How do you grip a protein surface that is greasy in one place and negatively charged right next door? Nonpolar side chains favor burial, while carboxylates give up their water reluctantly unless a partner replaces it. That was the problem posed by this site on a DUF1795 domain-containing protein from Bacteroidota, where acidic loops bordered a hydrophobic patch of strands and helix.

Here is the target: MRLLPFFLLLCTLASAQGTKIVRDSFSISYPTGWTIDKEDPDYDPDALFSFDSPDGNNMIMFIIMNVPIDGEEMLNQQVTEFQKQLIKNPEITEFTQWGRYTGQGKILKGKLLGLTKGFVRIFVYADDDKSMLVVQQCYDDDFVTLKKDYELMEQSFRFSSDKKK

And here is the starting binder, a nanobody: QVQLQESGGGLVQAGDSLRLSCAASGRSIRTYLMGWFRQAPGKEREFVAASFPGDHYADSVKGRFTISRNNAKNTVYLQMNSLKPEDTAVYYCVAIGVHARHYYSSSGKREYWGQGTQVTVSS

Predicted starting complex, target first:
């Protein structure tokens, strides 16, 4: 009866690796049980897509653009709009690192729609050729459980251009 | 886009129970805040209940009303127990896009309303 513990461990490790997506300009892995919202009429597998947590309550989205942008201006615009429409009077903190990328980021913490504690984590990356907006939205009660899921997506994301110079 | 159709309204006596249903089409409700509002004659529309995430209720209905949803059937429900004459109103189902991606919709529309169902509670 000692083979069962090893079998369960192997199943757990396989499940934690998730599904890898490879596109022309990037790759990313996302966890088992998460889904891509393909019903969104603006869904674009190369440019505008999101992953929803298994219960649908939590998400992360990506906008990938083939043009440089002013990262600070883009970030400030997003922060302004989310404060108006989603999180009134949030606690705001800053960060500069998302995965292997250095950019500009802010975390807005508070009650989403005045109802449920959570946060919106916004990150903007831009270089001479391309830019990316990442928006993570997670409720506080769910984050302990979903932390490793978000880490998998963040740590696995790669622009295709990163391979060589 | 989301289309919502309420049903289950009617005329009942005080103390009775009634269950409202709201069938959604066009998109899955899984990622939406689903809720109920009501409007009595001559009054402003008021919040009743919301689901996503968690269940939220107006003080006037706590303990009597229960919101629930079945994402597989794309339907949200409002169970109304111990009905009072002051619960008389048109009840509206609403779907509100609360995920960040909904703020990037080219349509600009994040809020969808049903046409309402009448609930009348007689003395």
């Amino acid at each position: 009866m000692r083979l069962l513990p090893f079998f369960l461990l192997l199943c757990t490790l396989a499940s934690a690796q998730g599904t890898k997506i490879v596109r022309d300009s990037f790759s990313i892995s996302y966890p088992t049980g998460w889904t891509i919202d393909k019903e969104d009429p603006d869904y674009d597998p190369d440019a505008l897509f999101s992953f929803d947590s298994p219960d649908g309550n939590n998400m992360i989205m990506f906008i990938i653009m083939n043009v440089p942008i002013d990262g600070e201006e883009m970030l400030n615009q997003q922060v302004t709009e989310f404060q108006k429409q989603l999180i009134k009077n949030p606690e705001i903190t800053e960060f500069t690192q998302w995965g292997r990328y250095t950019g500009q980021g802010k975390i807005l913490k508070g009650k989403l729609l005045g109802l449920t504690k959570g946060f919106v984590r916004i990150f903007v990356y831009a270089d001479d050729d391309k830019s990316m907006l990442v928006v993570q939205q997670c409720y506080d009660d769910d984050f302990v459980t979903l932390k490793k899921d978000y880490e998998l997506m963040e740590q696995s994301f790669r622009f295709s251009s990163d391979k060589k110079k | 886009q989301v289309q919502l159709q309420e049903s289950g309204g009617g005329l009942v006596q005080a103390g009775d129970s009634l269950r409202l249903s709201c069938a959604a089409s066009g998109r899955s409700i899984r990622t939406y805040l689903m809720g109920w509002f009501r409007q009595a004659p001559g009054k402003e529309r008021e919040f009743v209940a919301a689901s996503f995430p968690g269940d939220h209720y107006a003080d006037s209905v706590k303990g009597r009303f229960t919101i629930s949803r079945n994402n597989a059937k794309n339907t949200v429900y409002l169970q109304m127990n111990s009905l009072k004459p002051e619960d008389t109103a048109v009840y509206y189902c609403v779907a509100i896009g609360v995920h960040a991606r909904h703020y990037y919709s080219s349509s600009g529309k994040r809020e969808y309303w049903g046409q309402g169902t009448q609930v009348t509670v007689s003395s």

Residues are numbered sequentially along each chain, without an antibody numbering scheme. The nanobody's CDR1 loop lay against the acidic loops, CDR2 sat near the target's L115, T116 and Y139, and CDR3 reached across the hydrophobic patch. Every structure was computed, and every verdict on binding came from prediction rather than measurement.

## Variant 1: Y104S

For Y104S, in CDR3, the affinity prediction was a large decline from the starting design. The tyrosine had nestled among the target's M61, I63, F82 and L133 and hydrogen-bonded to Q78. With serine, no reliable pose emerged. A hydroxyl without the ring presumably could not cover that nonpolar surface.

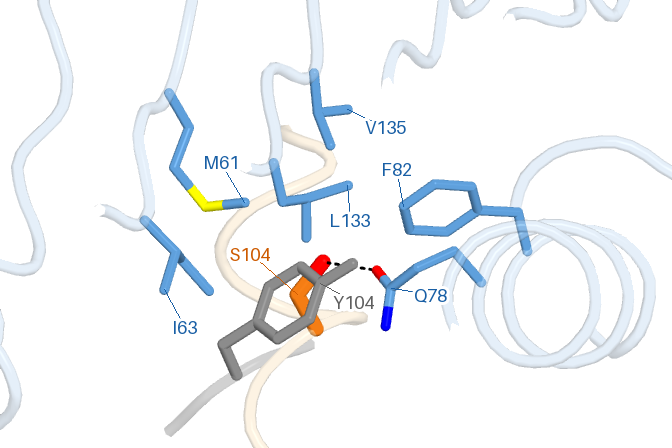
Y104S beside the target's M61, I63, Q78, F82 and L133, with the old side chain gray, the new one orange and target residues blue. These views use one predicted model apiece and draw its polar contacts as dashes; the text follows the consensus of the predictions, so the two can differ.

## Variant 2: T31V

Introducing T31V into CDR1 gave a decline in predicted binding. Threonine only grazed the target's D52 and G56, and so did valine. Elsewhere, the binder's H56 lost its hydrogen bond to the target's T116, and the binder's A100 left the target's M59. A methyl may suit these polar surroundings less well than a hydroxyl, though the local contacts offered no explanation.

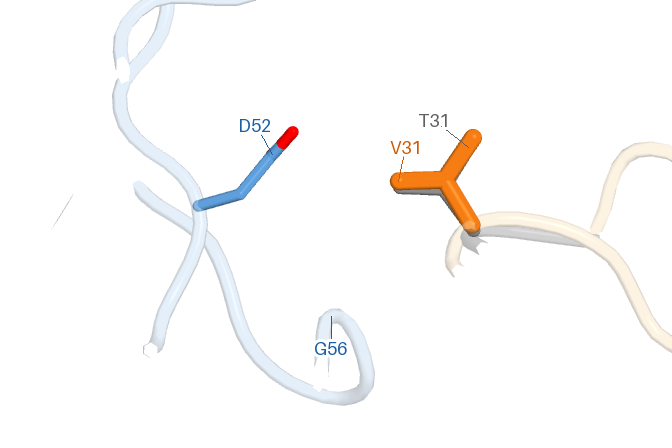
T31V with the target's D52 and G56.

## Variant 3: S105A

Next came S105A, in CDR3. Predicted binding was greatly diminished, and the complex could not be modelled with confidence. The serine had only brushed the target's D42, so direct contacts did not account for this. Perhaps its hydroxyl helped hold the loop in shape.

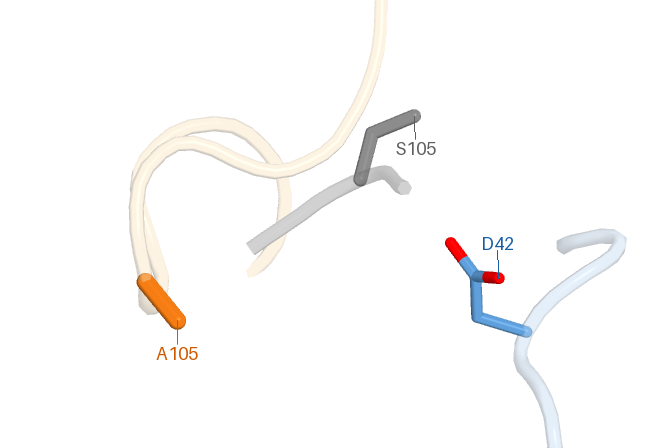
S105A near the target's D42, with the variant laid onto the earlier design's pose.

## Variant 4: Y104H

The complex bearing Y104H was predicted to be looser than the starting one. Again there was no trustworthy pose to inspect. Histidine is aromatic, but smaller and more polar than tyrosine, and it was probably a poor partner for the target's M61, I63, F82 and L133.

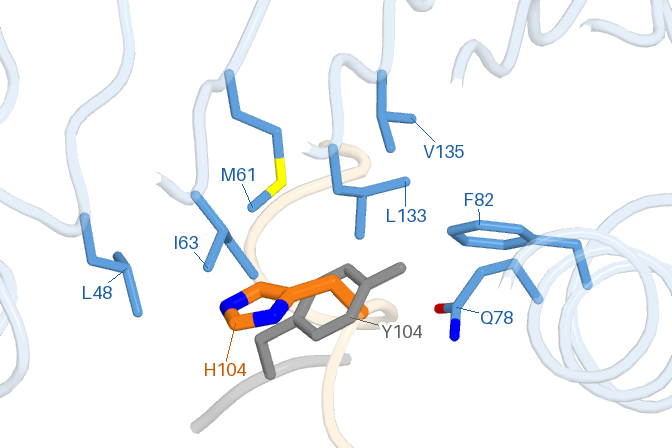
Y104H, laid onto the earlier design's pose, among the target's M61, I63, Q78, F82 and L133.

## Variant 5: P53R

For P53R, in CDR2, the affinity prediction showed no real departure from the starting design. Like proline, arginine rested against the target's N57 and Y139, and it added a salt bridge to D142. But the target's T116 lost its hydrogen bonds to this position's backbone and to the binder's H56. The gains and losses may have cancelled, and proline stayed.

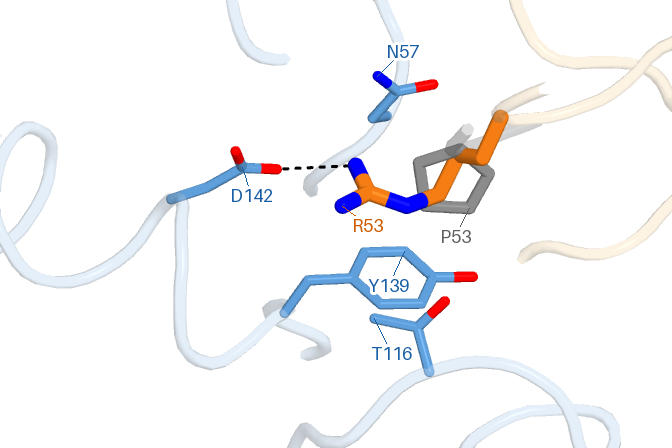
P53R with the target's N57, T116, Y139 and D142.

## Variant 6: R101G

Putting R101G into CDR3 brought a steep decline in predicted binding. Arginine had answered both sides of our chemical problem, forming salt bridges with the target's D37 and D52 while lying against M61. Glycine offers neither charge nor bulk and makes a loop more flexible, any of which might explain why no dependable pose was found.

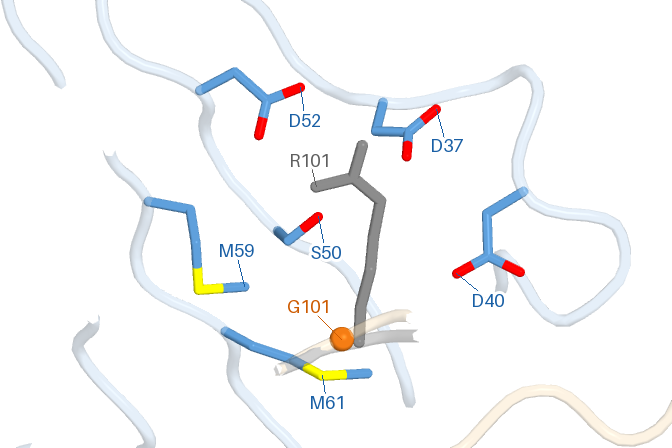
R101G with the target's D37, D40, D52 and M61.

## Variant 7: V98A

Then V98A, also in CDR3, was examined. Predicted binding was enhanced. Alanine kept the backbone hydrogen bond to the target's Q137 but gave up valine's contact with L113, which the binder's L33 took over. The binder's Y103 also shifted its hydrogen bond from the backbone of the target's Q85 to that of L86. The smaller side chain may have let the loops settle more comfortably. V98A was carried forward, making this the best design so far.

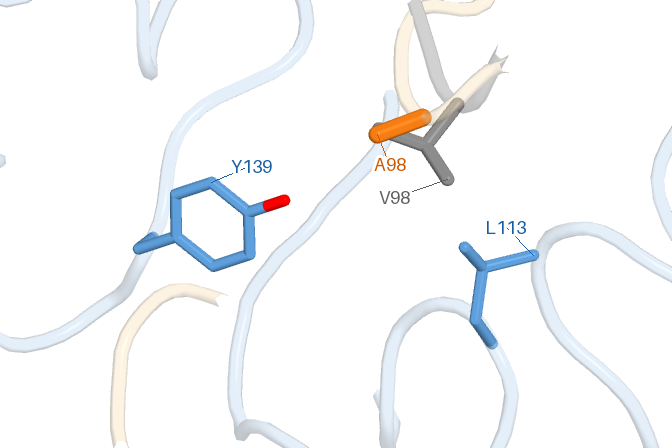
V98A with the target's L113 and Y139.

## Variant 8: Y103F and Y104N

With Y103F and Y104N together in CDR3, the modelled complex was looser than with the best design so far. Phenylalanine stayed against the target's F82 and L86 but had no hydroxyl for the L86 backbone. Asparagine kept the hydrogen bond to the target's Q78 and still touched M61 and I63, yet no longer reached F82 or L133. Either loss could have mattered.

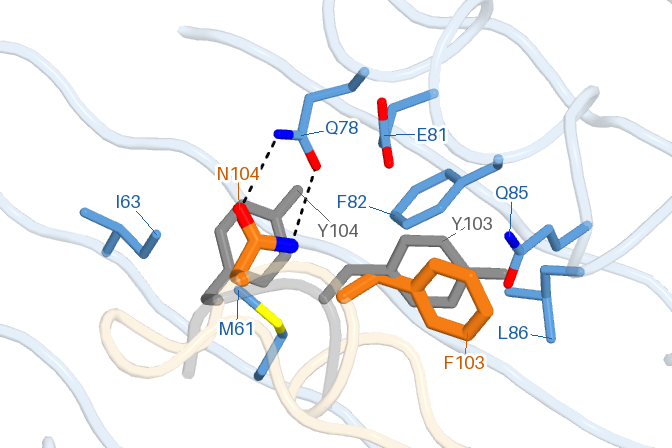
Y104N and Y103F with the target's M61, I63, Q78, F82, Q85 and L86.

## Variant 9: S106G

The affinity prediction for S106G, in CDR3, was about level with the best design so far. Serine had hydrogen-bonded to the target's D42 through both backbone and side chain, whereas glycine made no lasting contact. Meanwhile, the binder's R30 gained a salt bridge to the target's D52. The bonds to D42 were apparently dispensable or compensated, and the substitution was not kept.

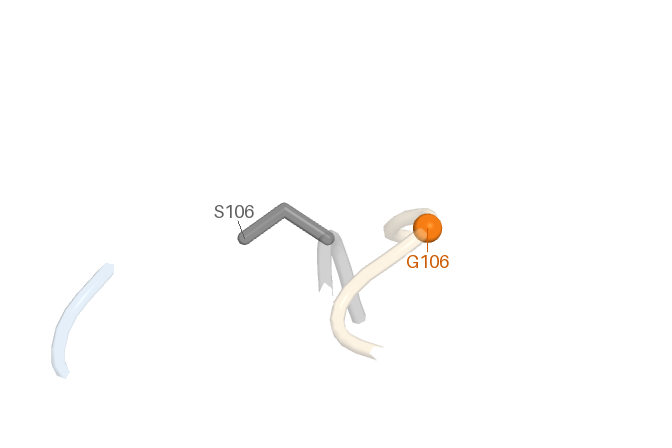
S106G, with the old binder laid onto the new pose and no target residue close enough to be drawn.

## Variant 10: Y104G

Introducing Y104G produced a decline in predicted binding. Glycine merely skimmed the target's Q78, E81 and F82, abandoning M61, I63 and L133. The binder's R110 gained a salt bridge to the target's E81, while the binder's R27 lost its bridge to D37. The missing ring was the likely cause, although the contacts did not explain why serine had suffered the steeper fall.

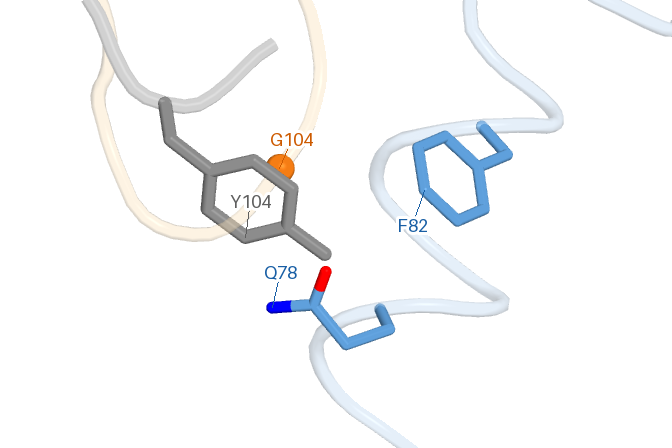
Y104G near the target's Q78 and F82, with the old binder laid onto the new pose.

## Variant 11: R30K and P53R

Here R30K, in CDR1, was examined alongside P53R. Predicted binding was essentially unaffected, and neither was retained. Lysine kept arginine's contact with the target's G56 but dropped its hydrogen bond to the P54 backbone. The binder's R53 again paired with the target's D142, again at the expense of hydrogen bonds to T116. As before, a new salt bridge brought no evident net gain.

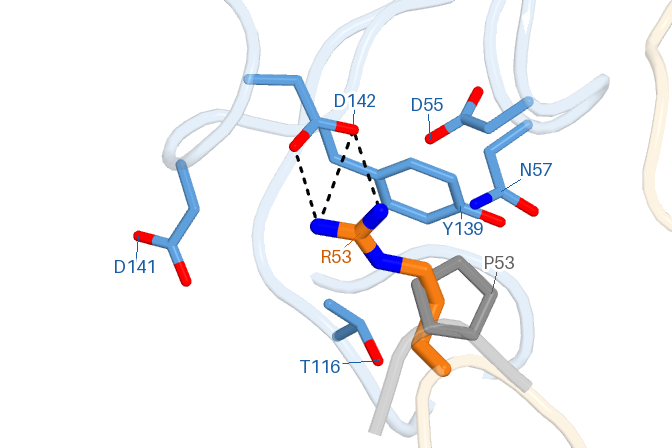
P53R with the target's N57, T116, Y139 and D142.

## Variant 12: Y103K

The complex bearing Y103K was predicted to be far looser than with the best design so far, and its pose was uncertain. Tyrosine had leaned on the target's helix at E81, F82 and L86 and hydrogen-bonded to the L86 backbone. You might expect lysine to suit E81, but a flexible, charged chain probably could not replace a flat ring against F82 and L86.

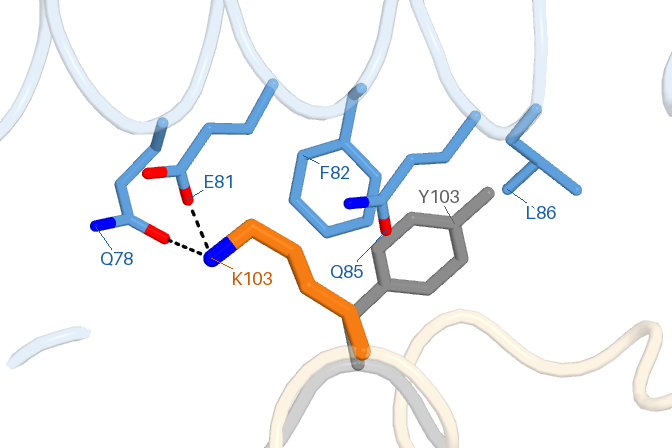
Y103K with the target's E81, F82, Q85 and L86.

## Variant 13: A100L and Y103W

For A100L with Y103W, both in CDR3, the affinity prediction was a large decline. Leucine extended beyond alanine's contact with the target's F82 to M59, M61 and V135, but the backbone hydrogen bond to Q137 disappeared. Tryptophan touched the target's F82 and L86 without bonding to the L86 backbone. The added bulk may have pushed the loop out of position, though we cannot assign that to either substitution alone.

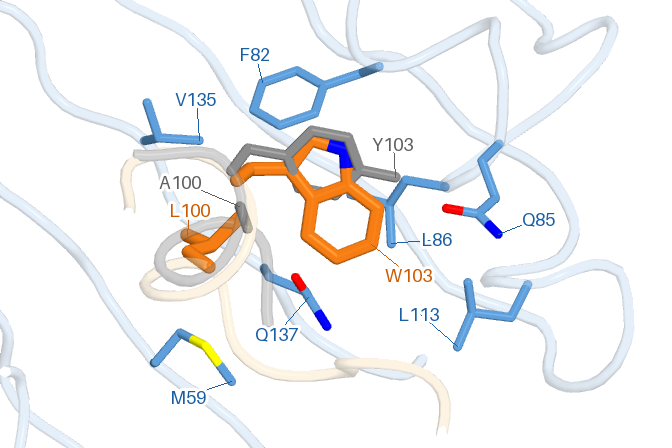
A100L and Y103W with the target's M59, F82, L86, V135 and Q137.

## Variant 14: A98E and Y103S

Introducing A98E and Y103S into CDR3 gave a sharp drop in predicted binding. No convincing pose remained. Glutamate put a charge where alanine had sat near the target's nonpolar L113, and serine removed the ring that had covered F82 and L86. Both were plausible liabilities, and this variant could not separate them.

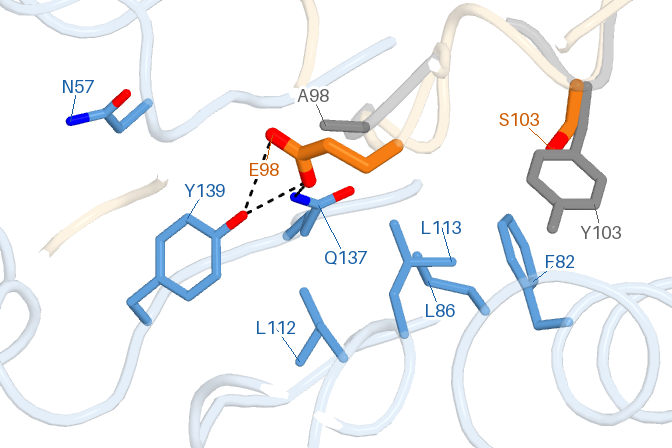
A98E and Y103S with the target's F82, L86, L113 and Q137.

## Variant 15: Y104F

Next, Y104F was examined. Predicted binding was about unchanged. Phenylalanine preserved tyrosine's packing against the target's M61, I63, Q78, F82 and L133, losing only the hydrogen bond to Q78. Taken with the other substitutions here, this suggested that the large, nonpolar ring mattered and the hydroxyl added little. Tyrosine remained in place.

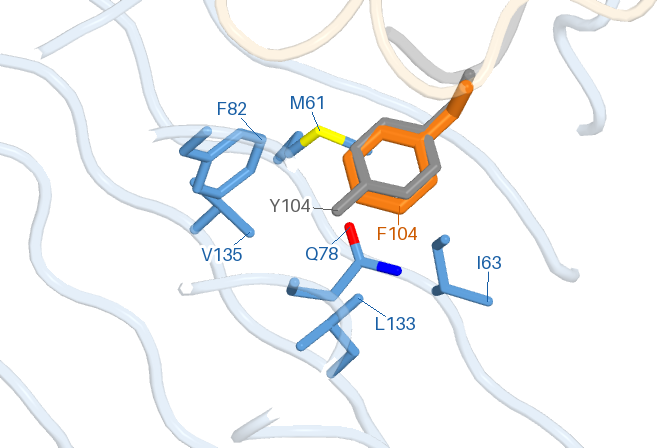
Y104F among the target's M61, I63, Q78, F82 and L133.

## Variant 16: G54E and S105T

The complex bearing G54E, in CDR2, and S105T, in CDR3, was predicted to be tighter than with the best design so far. The contacts did not readily explain this. Glycine had made no consistent contact, and glutamate sat near the like-charged D141 of the target. Threonine kept a hydroxyl and only lightly touched the target's D40 and D42.

Elsewhere, the binder's F52 moved off the target's L112, L113 and L115 and onto N57, and the binder's R101 gained contact with the target's S50. Neither substitution could be credited alone, and both joined V98A in the new best design so far.

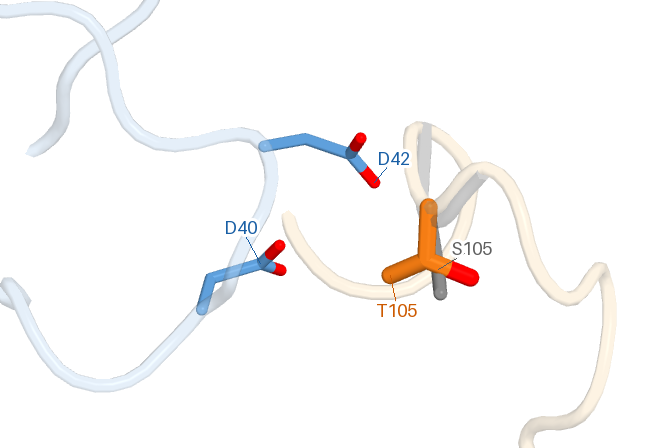
S105T with the target's D40 and D42.

## Variant 17: H99K and Y104K

For H99K with Y104K, both in CDR3, the affinity prediction was a decline from that new design. K99 turned histidine's hydrogen bond with the target's D52 into a salt bridge. K104 formed salt bridges with the target's D40 and D42 but left I63, Q78, F82 and L133, and the binder's R101 lost its own bridge to D40. The new ion pairs apparently could not repay those losses, though H99K's share was unknown.

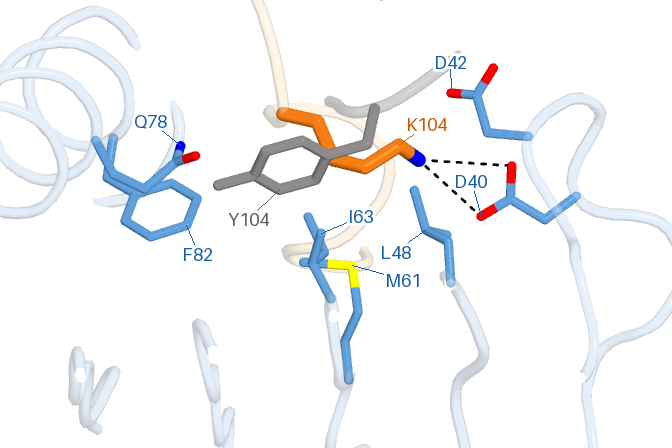
Y104K with the target's D40, D42, M61, I63, Q78 and F82.

## Variant 18: R30L and R101H

Introducing R30L in CDR1 and R101H in CDR3 lowered predicted binding. Leucine still touched the target's G56 but could not make arginine's hydrogen bonds to T35 and the S53 and P54 backbone. Histidine hydrogen-bonded to the target's D40 and S50, but lost the salt bridge to D40 and the packing against L48 and M61. Reduced reach and positive charge at either position could have contributed.

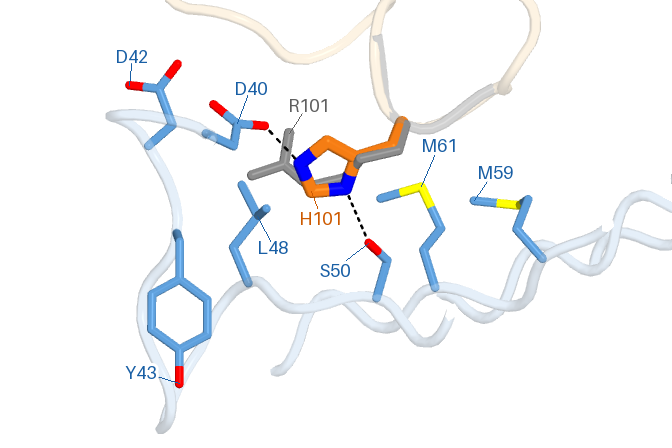
R101H with the target's D40, L48, S50 and M61.

## What this target wants

The best design overall carried G54E, V98A and S105T. It was predicted to bind far better than the start, with moderate confidence in the modelled interface.

Here is its sequence: QVQLQESGGGLVQAGDSLRLSCAASGRSIRTYLMGWFRQAPGKEREFVAASFPEDHYADSVKGRFTISRNNAKNTVYLQMNSLKPEDTAVYYCVAIGAHARHYYTSSGKREYWGQGTQVTVSS

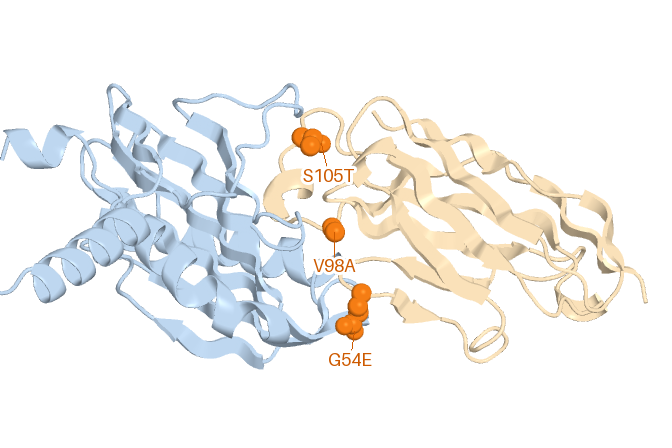
The whole final complex, with the target pale blue, the binder pale orange and the side chains that differ from the start as orange spheres.

So what did the predictions favor? Above all, they pointed to CDR3. At binder position 104 they favored tyrosine or phenylalanine, covering the target's M61, I63, F82 and L133. At 103 they favored tyrosine against the target's F82 and L86, and at 101 an arginine spanning the acidic loop and M61.

Around that core, they preferred alanine to valine at 98 and were consistent with a small residue at 100, both positions offering backbone hydrogen bonds to the target's Q137. Hydroxyl-bearing side chains fared best at 105 and 31, despite little direct contact. Positions 53 and 106 tolerated the changes tried, and the value of E54 by itself remained unresolved.

The predictions argued against small, polar or charged replacements for the aromatic rings, against stripping away R101, and, less clearly, against enlarging positions 100 and 103 together. Extra salt bridges were no guarantee of improvement, even on so acidic a surface. The favored binder kept the hydrophobic patch covered and met the neighboring carboxylates without giving up that packing.